Designing a minibinder for a ferric uptake regulation protein

How does a small helical protein grip a surface that mixes greasy side chains with charges and exposed backbone? Nonpolar groups gain from being covered, while polar groups need new partners when they lose their water. This is the problem posed by our target, the ferric uptake regulation protein from Bacteroidales.

Target sequence: MDVVKRLQNHNIKPSVQRIAIMTYLMEHRTHPTVDEIYTALAPSIPTLSKTTVYNTLKLLSEQGAAQTLTIDERNTCYDADTTPHAHFLCKHCGKIYDLECNANIKQVEEMDMNGHEVQEVHYYYKGICKSCLGNEYLTKITNN

Starting binder, 63 residues: MSLRTIFRIIFEAILSQIDSEEEREIVQKILEARAEKLADSGNPEENRKMEEMLDKLLDRYLN

A model of the two together, with the target as the first chain:
Amino acid sequence: MDVVKRLQNHNIKPSVQRIAIMTYLMEHRTHPTVDEIYTALAPSIPTLSKTTVYNTLKLLSEQGAAQTLTIDERNTCYDADTTPHAHFLCKHCGKIYDLECNANIKQVEEMDMNGHEVQEVHYYYKGICKSCLGNEYLTKITNN
Amino acid sequence: MSLRTIFRIIFEAILSQIDSEEEREIVQKILEARAEKLADSGNPEENRKMEEMLDKLLDRYLN
């Protein structure tokens, strides 16, 4: 129900494959790639192709039901959460995390854009995640 | 993610759009019979036919 209403609210005609792809995105907050979505769904939907996954994600993004993330230069990733928030890429493990927007980010959105029409704003942070920093600490205190 | 989960979502969406109790019962029986047949066979061709039928029902009742 939530998935079908989500598609309809964004002017996307529901279909079995569109529902399946949108459901995967909404249930898995892993910022997946086309290949990851295809690999997850293909055993259940034998008619599914990578081209259909790509075209569906493009449609979802164009209609505002999902967004694209270019934070990982190697692969486009996708996110069902289109509410304002930021993303963090761990350079060590490759995982992408969601971050909350703060007041300073909202102030940037109110700036004069010199007559340009802004359609998208993305905040990407890159570094070493808490999990990887924790593993590095444990390695240090147990290795010597 | 399971095919059963995907079908459940679609069945609920289609049935919720049918105001006539008589029509809803007919469609529900058709959907349940096809799901049972697919569960018994596991045949990829039956899976494809189910997908095609569900897309037609989505078109009829939600579009």
């Amino acid at each position: 129900m939530d998935v079908v209403k989500r598609l309809q609210n964004h002017n996307i005609k529901p279909s079995v494959q569109r529902i399946a792809i949108m459901t995967y995105l909404m249930e898995h907050r892993t910022h997946p790639t086309v290949d990851e979505i295809y690999t997850a769904l293909a055993p259940s939907i034998p008619t599914l192709s990578k081209t259909t996954v790509y075209n569906t994600l493009k449609l979802l993004s164009e209609q505002g039901a999902a967004q694209t993330l270019t934070i990982d230069e190697r692969n486009t990733c996708y996110d069902a959460d289109t509410t304002p928030h930021a993303h963090f890429l761990c350079k060590h493990c490759g995982k992408i995390y969601d971050l909350e927007c703060n007041a300073n980010i909202k102030q940037v959105e109110e700036m004069d854009m010199n007559g340009h029409e802004v359609q998208e704003v993305h905040y990407y942070y890159k570094g070493i995640c808490k999990s990887c920093l924790g593993n590095e600490y444990l390695t240090k205190i147990t290795n010597n | 993610m399971s095919l059963r989960t995907i079908f459940r979502i679609i069945f609920e969406a289609i049935l919720s759009q049918i105001d006539s109790e008589e029509e809803r019962e007919i469609v529900q029986k058709i959907l349940e019979a096809r799901a049972e047949k697919l569960a018994d066979s596991g045949n990829p061709e039956e899976n494809r036919k189910m997908e095609e039928m569900l897309d037609k029902l989505l078109d009829r009742y939600l579009n």

The binder meets the target mainly through its first and third helices and its two ends. All structures and binding outcomes here are computed, not measured. Each design is built on the incumbent, the best so far, and compared with it.

1. Problem: What does I9Y/I10V do in the binder's first helix? Solution: Predicted affinity decreases. Tyr9 keeps isoleucine's contact with target Thr23 and adds a hydrogen bond to Glu27, but the shorter Val10 holds only target Ile19, losing Val16. The binder's Leu62 also loses its backbone hydrogen bond to target Gln8. Lost packing may outweigh the new bond, though the replacements are not tested separately.

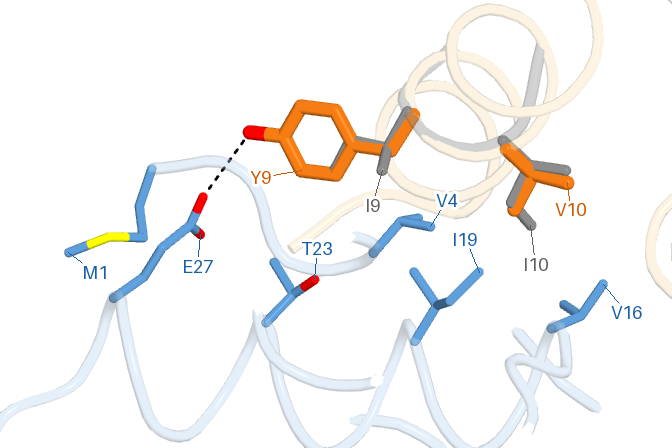
I9Y/I10V near target Val16, Ile19, Thr23 and Glu27, with old side chains in gray, new ones in orange and target residues in blue. Only one of the repeated predictions is pictured each time, with dashes for its possible hydrogen bonds; a bond that most other predictions lack is treated as absent in the text.

2. Problem: How does T5H, earlier in that helix, fare? Solution: It is predicted to be helpful and becomes the incumbent. Thr5 has no steady partner, whereas His5 lies against target Glu27 and hydrogen-bonds to it. The longer imidazole side chain can donate to a carboxylate, which probably repays small losses elsewhere, including the Leu62 bond to target Gln8.

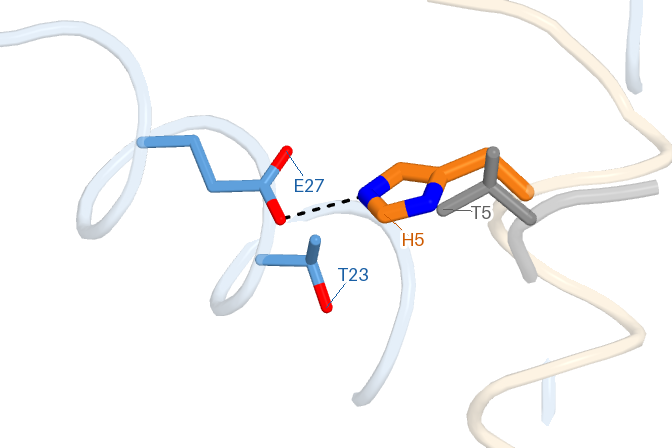
T5H with target Thr23 and Glu27.

3. Problem: What follows from S2T/I10Q, in the opening loop and first helix? Solution: The modelled interaction gets much weaker. Ser2 only grazes target Ser44, and Thr2 has no steady contact. Gln10 hydrogen-bonds to the backbone of target Val16 but gives up Ile19, and binder Ile6 leaves target Ala20. A polar amide probably suits this greasy patch poorly, although S2T may contribute.

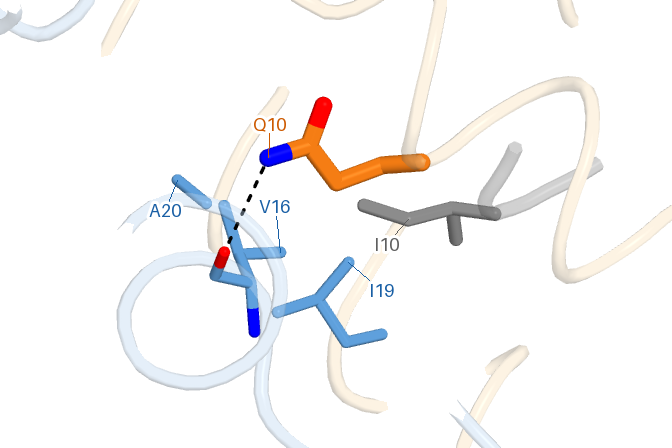
I10Q with target Val16, Ile19 and Ala20.

4. Problem: What about I18T/R48M, in a loop and the third helix? Solution: This design ranks higher, and both replacements carry forward. Position 18 has no steady target contact before or after. Arg48 rests on target Thr47, while Met48 covers Pro46 too, as suits a flexible nonpolar chain. New hydrogen bonds join binder Gln17 to target Gln8 and binder Asn47 to the backbone of target Ser44. Methionine is a plausible cause, but an indirect effect of Thr18 cannot be excluded.

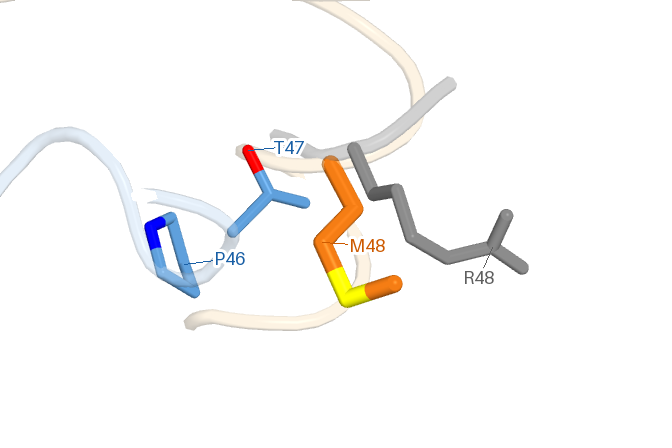
R48M with target Pro46 and Thr47.

5. Problem: Does I6V, trimming one carbon in the first helix, matter? Solution: It is predicted to be harmless, without displacing the incumbent. Val6 keeps isoleucine's contacts with target Val16 and Ala20 and also touches Ile19. Either branched nonpolar side chain seems to serve.

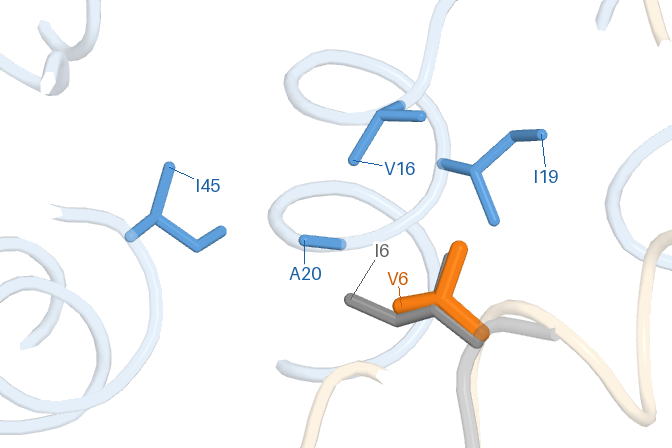
I6V with target Val16, Ile19, Ala20 and Ile45.

6. Problem: What does L3V do at the start of that helix? Solution: Predicted affinity decreases. Leu3 merely brushes target Val16, Ser44 and Ile45, whereas Val3 settles against Ser44 with a backbone hydrogen bond. However, binder Met1 loses target Ala20, Gln17 loses target Gln8, and Leu58 loses target Pro14. The local gain appears to cost a better overall fit.

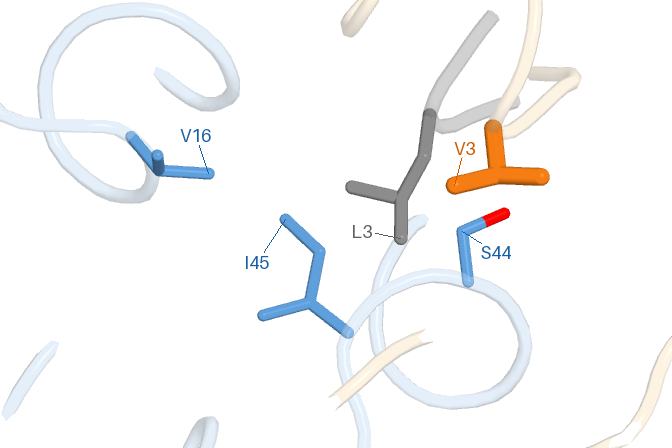
L3V with target Val16, Ser44 and Ile45.

7. Problem: How does D55F fare in the third helix? Solution: It is predicted to be harmful. Asp55 sits against target Val16 and hydrogen-bonds to its backbone; Phe55 hardly reaches it. A phenyl ring cannot replace that bond, so the likely need here is an acceptor for the backbone NH, greasy as valine's side chain is.

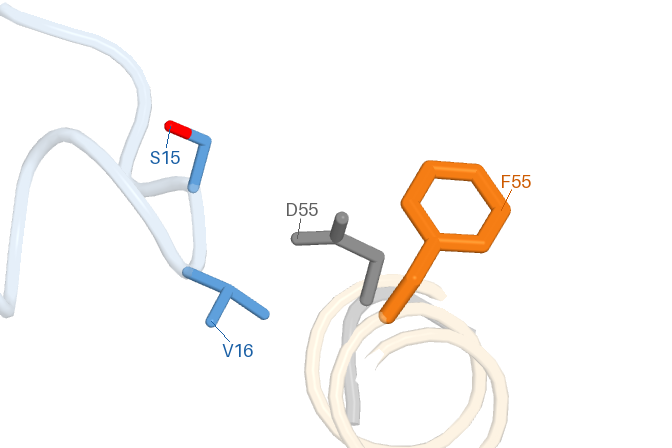
D55F with target Ser15 and Val16.

8. Problem: What happens with E51A/L58R, both in the third helix? Solution: The design ranks far lower, and the complex cannot be placed reliably. In the incumbent, Glu51 touches target Val16 and hydrogen-bonds to Gln17 and Thr47, while Leu58 lies on target Pro14, Ser15 and Ile19. Alanine cannot make those side-chain bonds, and arginine brings charge to a largely nonpolar patch. Either could be responsible.

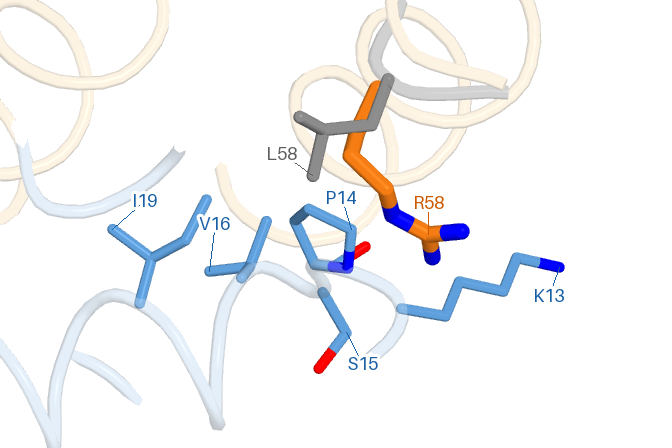
L58R with target Lys13, Pro14, Ser15, Val16 and Ile19.

9. Problem: What comes of L3I/N47R, one in each contacting helix? Solution: The modelled interaction gets weaker. Ile3 presses on target Ser44, which leucine only brushes. Arg47 stays on target Pro46 but moves asparagine's hydrogen bond from the backbone of Ser44 to that of Pro43. The contacts lost elsewhere match those lost with L3V, suggesting that branching next to the backbone at position 3 disturbs the fit; arginine's share is unknown.

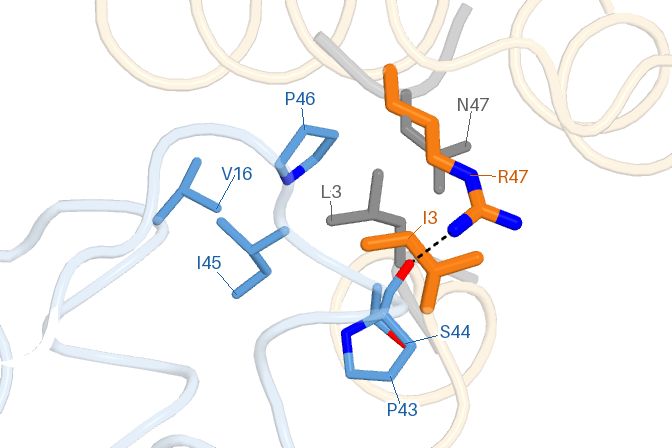
L3I/N47R with target Pro43, Ser44, Ile45 and Pro46.

10. Problem: And S16V/L58Y, in the first and third helices? Solution: Predicted affinity decreases sharply, with no trustworthy arrangement of the complex. The incumbent's Ser16 scarcely meets target Asp2, whereas Leu58 is well seated. Tyrosine may be too bulky for leucine's place, but valine, which favors helices less than many residues do, could also matter.

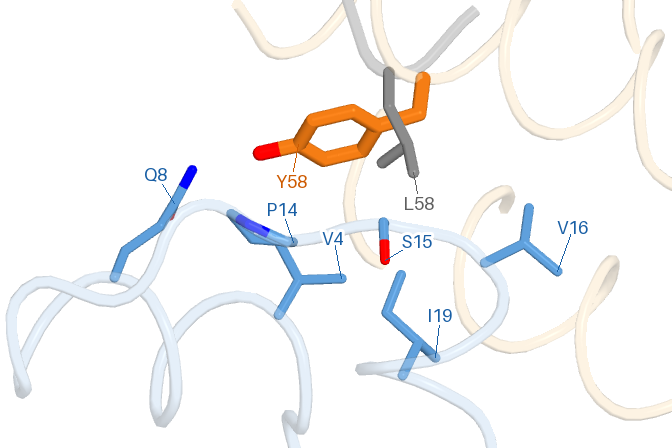
L58Y with target Pro14, Ser15, Val16 and Ile19.

11. Problem: What does P44D change in the third helix? Solution: The ranking hardly moves, and the incumbent stays. Both proline and aspartate touch target Pro46, so this contact apparently asks for little particular chemistry.

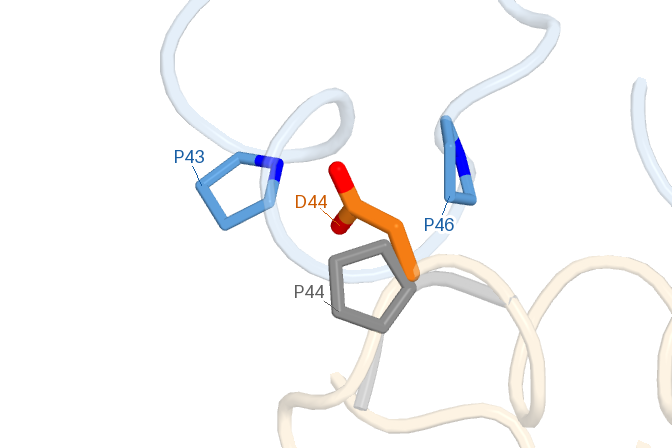
P44D with target Pro43 and Pro46.

12. Problem: How does L54M/D59E fare, further along that helix? Solution: The pair is predicted to be harmless, though it is not adopted. Met54 covers target Val16 as leucine does, and Glu59 preserves aspartate's salt bridge to target Lys13. Keeping the chemical class seems sufficient.

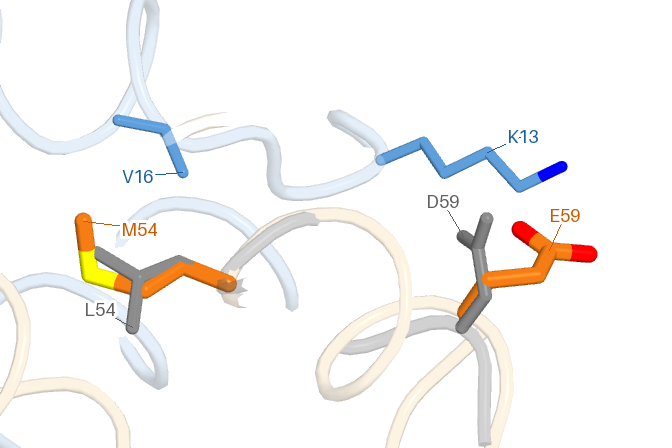
L54M/D59E with target Lys13 and Val16.

13. Problem: What does L58D do on its own? Solution: The modelled interaction gets far weaker. Asp58 retains target Pro14 but loses Ser15 and Ile19, and binder Leu54 comes off target Val16. A carboxylate is costly to pull from water, and this one finds no compensating bond.

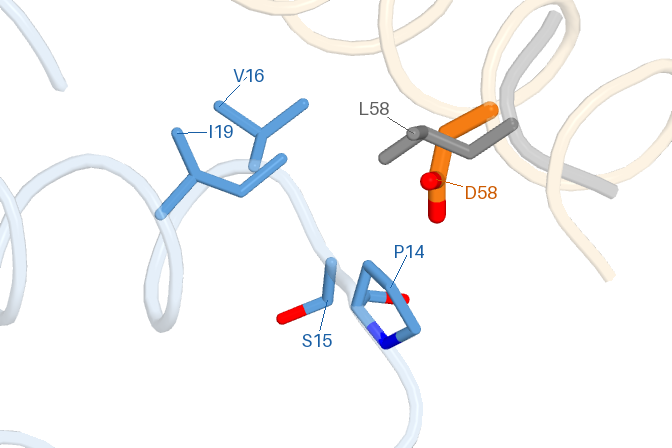
L58D with target Pro14, Ser15, Val16 and Ile19.

14. Problem: What about L58E, one carbon longer? Solution: It ranks lower than the incumbent, though less drastically. Glu58 touches target Ser15 and hydrogen-bonds to its backbone, but abandons Pro14 and Ile19, while binder Asn63 loses its bond to the Pro14 backbone. The new bond may partly offset the cost of the charge.

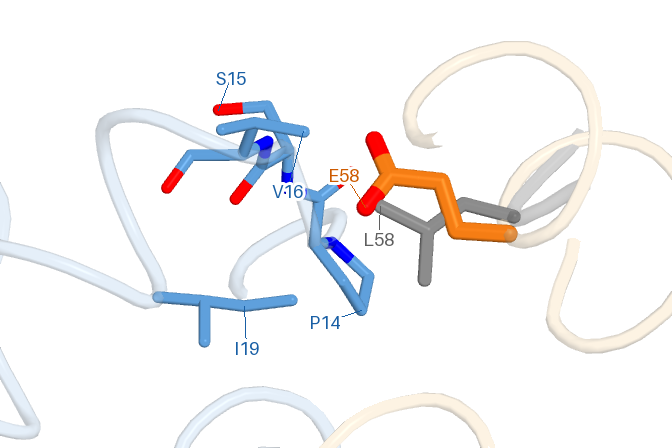
L58E with target Pro14, Ser15, Val16 and Ile19.

15. Problem: What follows from S2K/E51P, in the opening loop and third helix? Solution: It is predicted to be very harmful. Lys2, like serine, only skims target Ser44. Pro51 loses glutamate's hydrogen bonds to target Gln17 and Thr47 and is barely near Val16, while binder Pro44 and Asn47 leave target Pro46. Lost bonds and a distorted helix are likely causes, although proline is not tested alone.

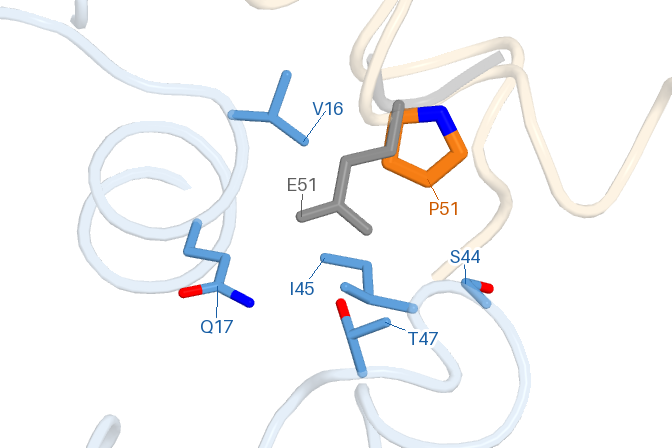
E51P with target Val16, Gln17 and Thr47.

16. Problem: How does S2G/L58V fare, in the opening loop and third helix? Solution: Predicted affinity is essentially unchanged, and the incumbent stays. Gly2 remains marginal beside target Ser44. Val58 keeps only target Pro14, while binder Leu62 gains target Val4 and a backbone bond to Gln8. Asp58 also keeps only Pro14 yet fares far worse, suggesting that nonpolar character matters more here than reach.

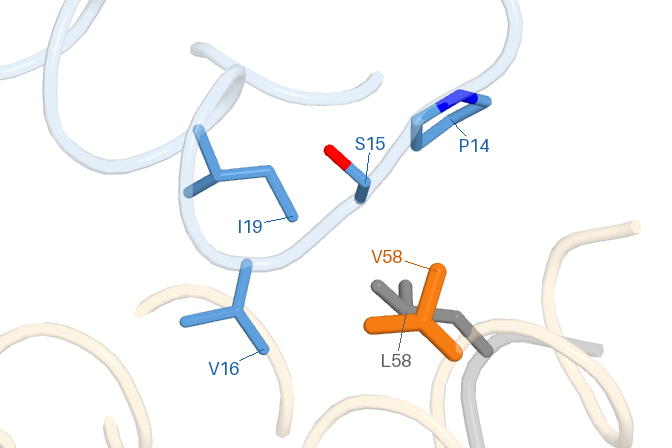
L58V with target Pro14, Ser15, Val16 and Ile19.

The best design overall is design 4, carrying T5H/I18T/R48M. It ranks far higher than the start, and its interface is predicted with confidence.

Final binder: MSLRHIFRIIFEAILSQTDSEEEREIVQKILEARAEKLADSGNPEENMKMEEMLDKLLDRYLN

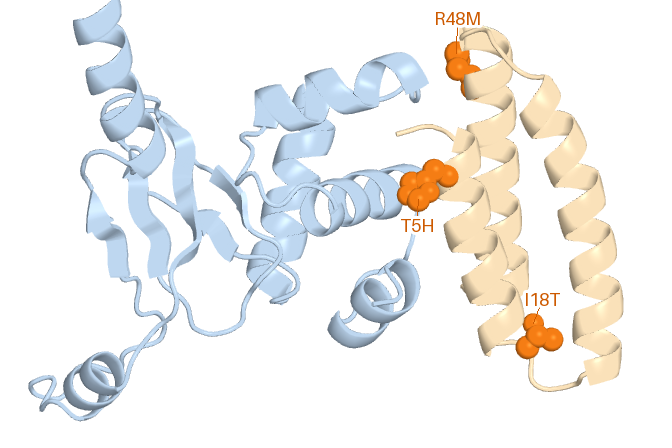
The whole final complex, with the target pale blue, the binder pale orange and side chains that differ from the start as orange spheres.

What, then, does this target want? The predictions favor nonpolar cover for its Val16, Ile19 and Ala20: isoleucine or valine at binder position 6, isoleucine at 10, leucine or methionine at 54, and leucine or perhaps valine at 58. Binder Met1 and Ile9 extend that cover to target Thr23, and Met48 lies over target Pro46 and Thr47.

They also favor well-placed polar partners: binder His5 for target Glu27, Glu51 for target Gln17 and Thr47, Asp55 for the target Val16 backbone, and an acid at 59 for target Lys13. Binder position 44 appears tolerant.

The predictions discourage acids at 58, phenylalanine at 55 and valine at 3. On the less certain evidence of paired replacements, they also discourage arginine or tyrosine at 58, alanine or proline at 51, valine or glutamine at 10, and isoleucine at 3. An added hydrogen bond seems worthwhile mainly when the surrounding packing survives.